Interviewer: The target is a nucleotidyltransferase domain-containing protein from a Gemmatimonadota bacterium, with this sequence: MPVTSNPELPTPEAVAAALGPHFDTRPEITAVFLYGSAVDGGPSRDLDFAVYVDRSRVPSSGDVDLALALAAEFSEALARPADVVVINDAPLALRYAASRGPVVMARDAEAVARFKERTWDEYCDFRPVALGYLREGW

The starting design is an 80-residue minibinder: SRMEDLKKFLKRFGFSDNFVEAFEKLFELGPPDSEDAQYFIDRVEEIIINPAAAPGSIEKKFAKTNAELEKMVEELEAAQ

The two are predicted to dock like this:
Amino acid sequence: MPVTSNPELPTPEAVAAALGPHFDTRPEITAVFLYGSAVDGGPSRDLDFAVYVDRSRVPSSGDVDLALALAAEFSEALARPADVVVINDAPLALRYAASRGPVVMARDAEAVARFKERTWDEYCDFRPVALGYLREGW
Amino acid sequence: SRMEDLKKFLKRFGFSDNFVEAFEKLFELGPPDSEDAQYFIDRVEEIIINPAAAPGSIEKKFAKTNAELEKMVEELEAAQ
Repeated sequence: MPVTSNPELPTPEAVAAALGPHFDTRPEITAVFLYGSAVDGGPSRDLDFAVYVDRSRVPSSGDVDLALALAAEFSEALARPADVVVINDAPLALRYAASRGPVVMARDAEAVARFKERTWDEYCDFRPVALGYLREGW
Repeated sequence: SRMEDLKKFLKRFGFSDNFVEAFEKLFELGPPDSEDAQYFIDRVEEIIINPAAAPGSIEKKFAKTNAELEKMVEELEAAQ
């Protein structure tokens, strides 16, 4: 089943082909996830990318500058608007959404697996407590 | 308190500070078992259970729900 349901959007394979040179020249990027409306079939034509970085190469203070640079590069390479967020320390909703989306490119499959596991564990701890407060706290 | 714990969880999850504060005000101003309160509880539950939507989709759900919540709080404050 295709990752996207919008025929106007490129396939994950086409995205990987277009972005490969940018990924290959940036060892600080451990993985790139596609998520958002491209994955869930929403109406937006923008592509949302979540990047997981090597913290020994990119301190958290560098996330905004890197994300902006990648958004410009990816938008140009894909000839359409692309948004980028660094997800290492993103809010749980964003990390969880990205972790369930396709991995477009990865340098280190084990690091990706550990990120997904930590994120799923955090969500599983979070969900019953949050829903309990919503249902019982009144 | 339960409300303080809920606020922390919602912020950690990704709800905006403005939404979380308006959500708390709704329950301070009106009866928590009202149809209005239950509507917003249900919207928050939906987002928590299925956040798989893109940040754009999540942001759109937050923005729409936040605007509705702020309007409801204003109406309750005007009614005293």

Where do they meet?

Designer: Mainly along the target's helical stretch from E122 to R135, the tail ending at W138, and a patch around L92 to Y96. The binder faces these with its first three helices and nearby loops. All structures and outcomes here come from computation, not from measurement.

Interviewer: Does A53→E, in the binder's loop after helix 3, favour binding or disfavour it?

Designer: It is predicted to favour it. Alanine only grazes the target's D40, whereas glutamate forms a salt bridge with the target's R100. That charge pairing may explain the gain. This becomes the best design so far, and E53 carries forward.

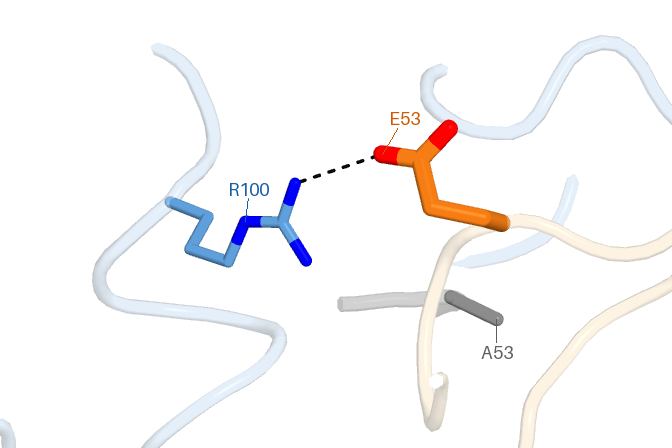
A53→E near the target's R100, with the old binder laid onto the new pose; the old side chain is gray, the new one orange and target residues blue. In every panel, a dashed line is a polar contact in that particular model; the text follows the consensus of the predictions, so the two can differ.

Interviewer: Would the I41→Q variant, in helix 3, outcompete the best design so far?

Designer: No, it would plausibly lose. Isoleucine rests against the target's L134 and R135. Glutamine still touches L134 and hydrogen-bonds to its backbone, but leaves R135, and the binder's R2 and F9 also lose contacts. The new bond apparently cannot replace a greasy side chain here.

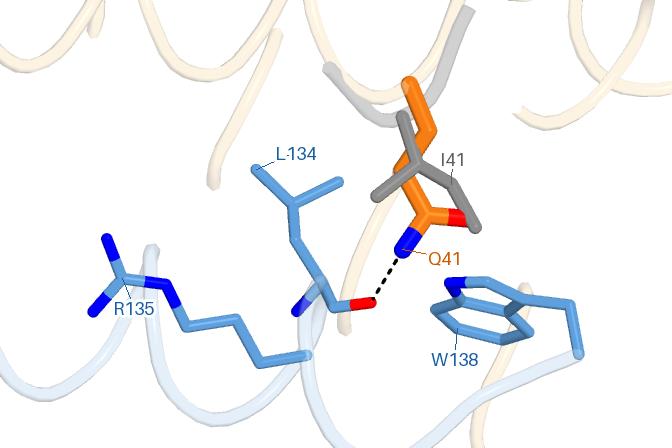
I41→Q with the target's L134, R135 and W138.

Interviewer: How would you classify binding with F13→H, in helix 1: increased, decreased or unchanged?

Designer: Sharply decreased, by prediction. Phenylalanine nestles among the target's L92, A93, Y123 and F126, with backbone-to-backbone hydrogen bonds to the first two. With histidine, the binder has no reliable modelled placement. A smaller, more polar ring probably suits this hydrophobic pocket poorly.

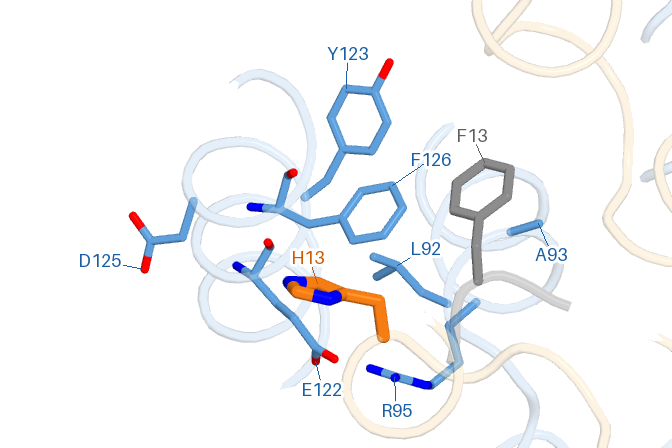
F13→H laid onto the earlier design's pose, with target residues including L92, A93, Y123 and F126.

Interviewer: Suppose someone swapped in P51→L, in the loop after helix 3. Would that be an upgrade?

Designer: More of a wash for predicted binding. Proline touches the target's Y96, and leucine adds A93 and Y123. The binder's P55 and S57 also pick up contacts, with the target's A97 and D40 respectively. These additions bring no clear benefit, and proline stays.

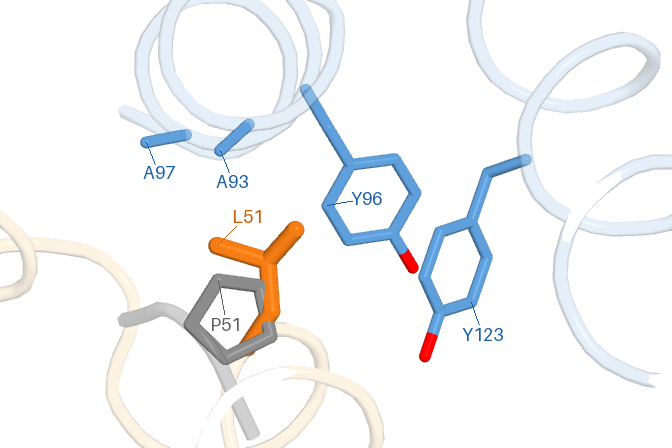
P51→L with the target's A93, Y96, A97 and Y123.

Interviewer: Would F62→T, in helix 4, be preferred over the best design so far?

Designer: No, the phenylalanine version is expected to bind better. Its ring reaches the target's A93, while threonine makes no lasting contact with the target. The binder's F9 also loses the target's A130. Threonine is probably too short, and may support the binder's own core less well.

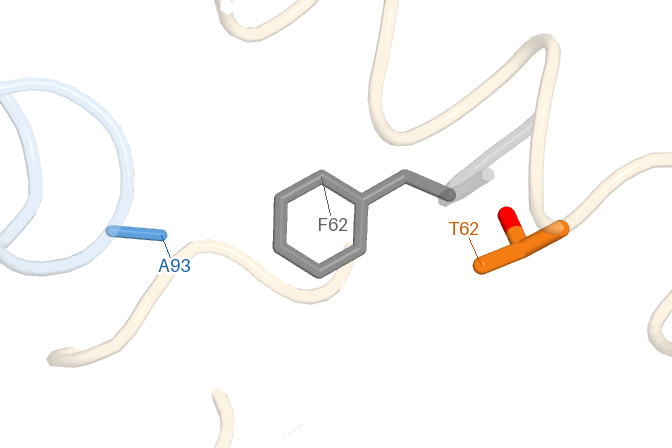
F62→T with the target's A93.

Interviewer: Any binding penalty from L6→F, in helix 1?

Designer: Yes, a predicted penalty. Leucine lies against the target's Y133, L134 and W138. Phenylalanine keeps all three and adds A130, but the binder's R2 loses its hydrogen bonds to the target backbone at Y133 and E136. The extra bulk may nudge the start of the helix out of position.

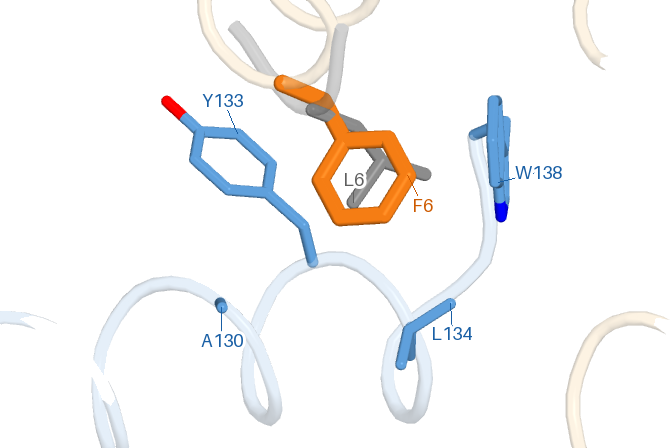
L6→F with the target's A130, Y133, L134 and W138.

Interviewer: Is G14→L, in the loop after helix 1, favourable or unfavourable?

Designer: Unfavourable for predicted binding. Glycine just brushes the target's P91. Leucine contacts P91, A93 and L94, but the binder's F62 loses its hold on A93. Glycine can adopt backbone angles that other residues resist, and this turn may depend on that.

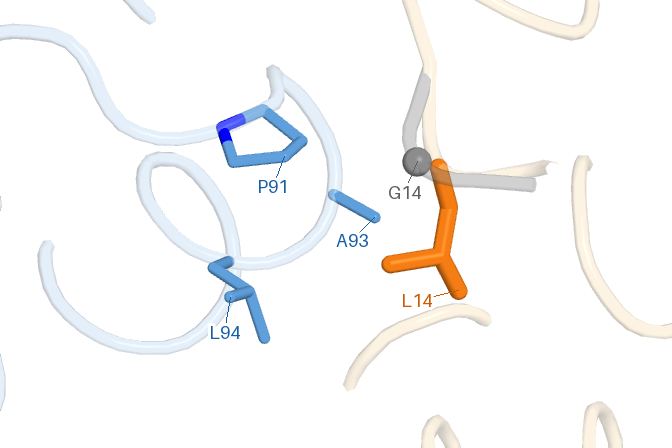
G14→L with the target's P91, A93 and L94.

Interviewer: Would the F27→N variant, in helix 2, beat the best design so far to the target?

Designer: No, it is predicted to lose by a wide margin. Phenylalanine leans on the target's W138, and asparagine has no stable contact with the target. The binder's F23 picks up W138 and its R2 trades partners, without making up the loss. A small polar group seems a poor substitute for a ring beside tryptophan.

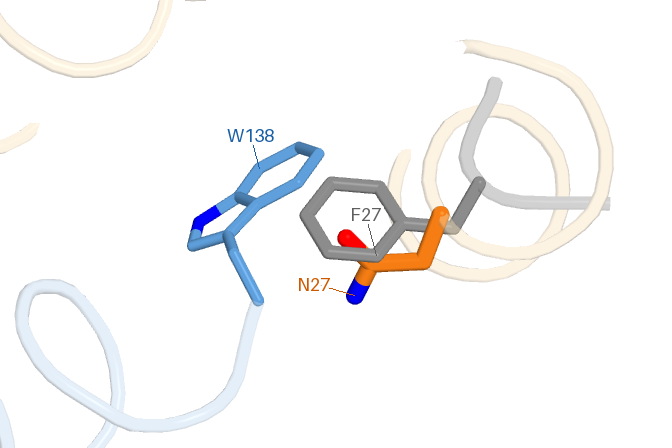
F27→N with the target's W138.

Interviewer: With F13→R, is binding increased, decreased or unchanged?

Designer: Greatly decreased, the predictions say. The complex no longer has a trustworthy arrangement, so there are no new contacts to describe. Putting a positive charge into the pocket between the target's L92 and F126 is likely to be costly.

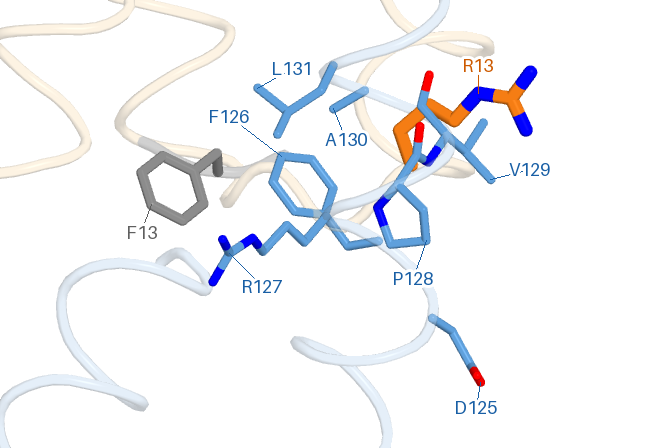
F13→R laid onto the earlier design's pose, with the target's D125 through L131.

Interviewer: And if someone swapped in F13→V, would that be an upgrade?

Designer: No, a large predicted downgrade, again without a dependable binding position. Valine is hydrophobic, but short and branched. It probably cannot span the space from the target's L92 and A93 to Y123 and F126 as the ring does.

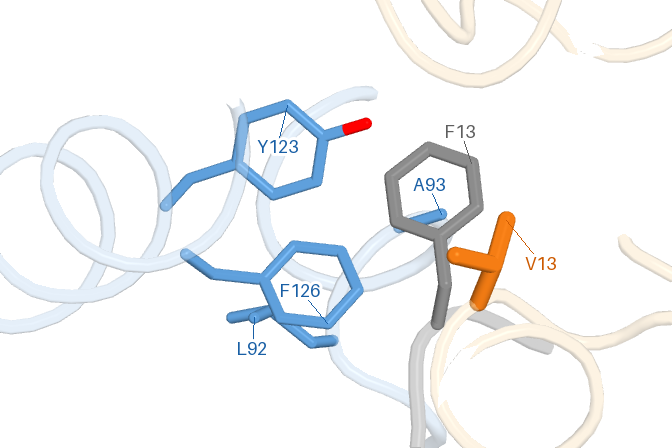
F13→V with the target's L92, A93, Y123 and F126.

Interviewer: Would F13→M be preferred for engaging the target?

Designer: No, the best design so far is expected to bind far better. Methionine is long and nonpolar, yet it too leaves the binder's placement unresolved. Taken with histidine, arginine and valine, this suggests that the pocket needs phenylalanine's flat shape and size as well as its hydrophobicity.

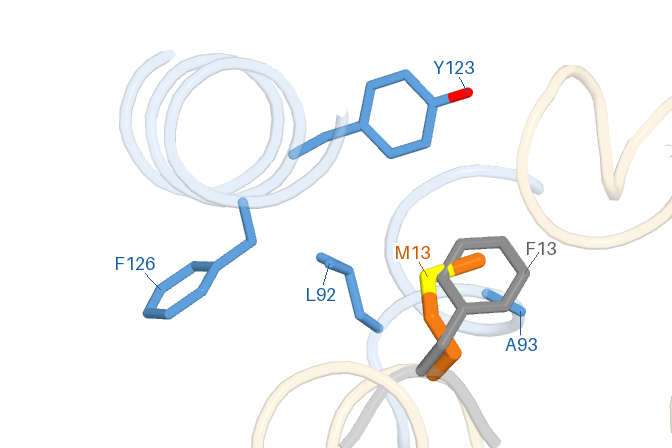
F13→M with the target's L92, A93, Y123 and F126.

Interviewer: Does F27→M carry a binding penalty?

Designer: Yes, the modelled binding is weaker, though the drop is smaller than with asparagine. Methionine also fails to hold the contact with the target's W138. Staying nonpolar may soften the loss, but the aromatic ring seems the better partner.

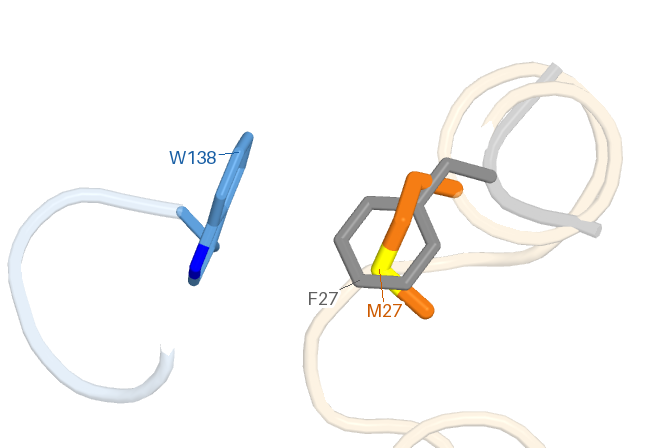
F27→M with the target's W138.

Interviewer: Does G14→A help binding or hinder it?

Designer: It is predicted to hinder it. Alanine turns glycine's faint contact with the target's P91 into a firmer one, and the binder's R2 gains a hydrogen bond to the target's G132 backbone. Those contacts don't explain the decline. Since alanine and leucine both fall short, the loop's backbone shape is a plausible cause.

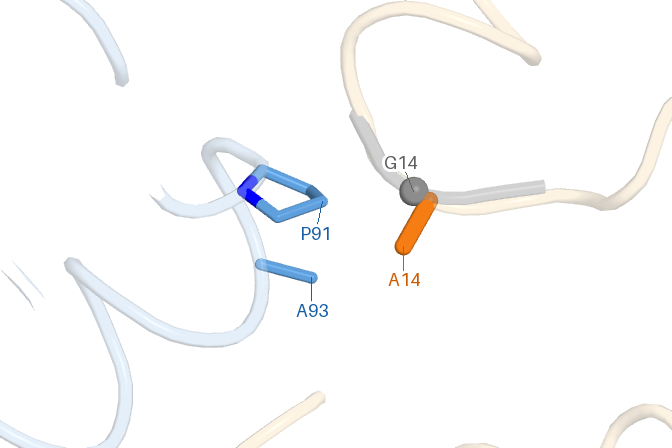
G14→A with the target's P91 and A93.

Interviewer: Would the I49→Q variant, in helix 3, outcompete the best design so far?

Designer: Yes, plausibly it would. Both residues lie against the target's R127 and L131 and hydrogen-bond through their backbone to its Y123. Elsewhere, the binder's E59 gains contact with the target's Y35, while its R12 loses contact with the target's E122. The contacts offer no clear reason, though a polar tip may sit more comfortably beside arginine. Q49 joins E53 in the best design so far.

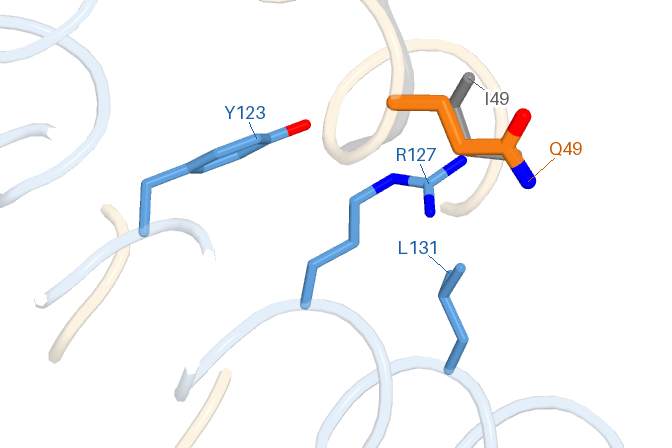
I49→Q with the target's Y123, R127 and L131.

Interviewer: How would you classify the effect of Q49→E on binding?

Designer: Decreased, by prediction. Glutamate forms a salt bridge with the target's R127, but gives up the L131 contact and the backbone hydrogen bond to Y123. New contacts from the binder's Q38 and I48 don't compensate. Pairing with the arginine may draw this residue away from a better seat, so glutamine stays.

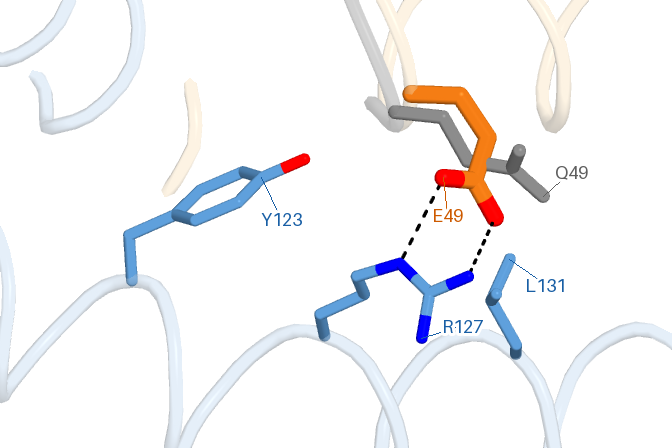
Q49→E with the target's Y123, R127 and L131.

Interviewer: Suppose someone swapped in E53→K. Is that an upgrade?

Designer: No, a predicted downgrade. In the current design E53 has no persistent target contact, so its earlier salt bridge is not a fixed feature. Lysine only skims the target's D40, while the binder's I58 and E59 lose the target's A93 and Y35 respectively. A positive charge near the target's R100 may be unwelcome, which would fit glutamate's advantage over alanine too.

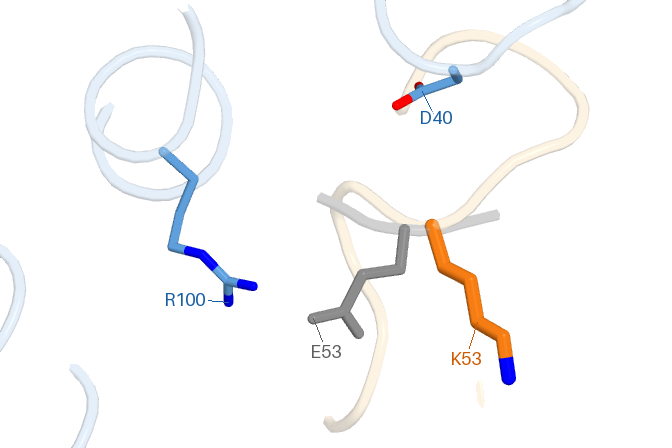
E53→K with the target's D40 and R100.

Interviewer: Which design comes out best overall?

Designer: The one carrying A53→E and I49→Q, which is predicted to bind far better than the start: SRMEDLKKFLKRFGFSDNFVEAFEKLFELGPPDSEDAQYFIDRVEEIIQNPAEAPGSIEKKFAKTNAELEKMVEELEAAQ

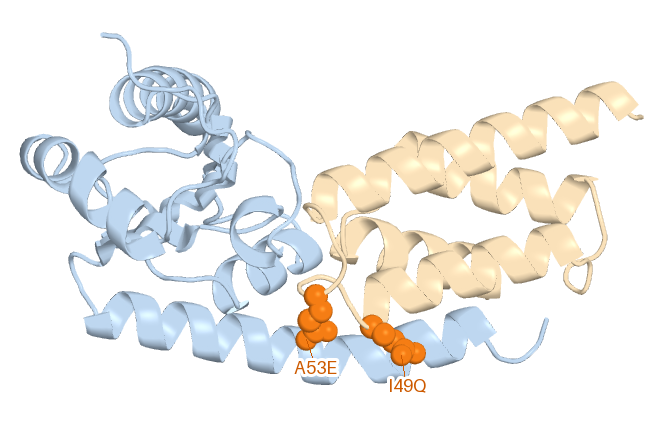
The final complex, with the target pale blue, the binder pale orange and the side chains that differ from the start as orange spheres.

Interviewer: What does this target want from a binder?

Designer: The predictions favour a hydrophobic centre with closely fitting shapes. On the binder, that means F13 in the pocket of the target's L92, A93, Y123 and F126, F27 against its W138, and F62 reaching its A93. Binder positions 6 and 41 do better with leucine and isoleucine beside the target's L134, and position 14 with glycine. The binder's F9 on the target's F126 to Y133 and its E45 salt bridge to R135 also feature, though neither is varied here.

At the edges, the predictions favour neutral, polar glutamine at binder position 49 and a negative charge at 53. They argue against replacing the interface phenylalanines, enlarging L6, making I41 polar, adding a side chain at 14 or putting lysine at 53. An extra contact or salt bridge is not enough in itself, especially when existing contacts are lost along the way.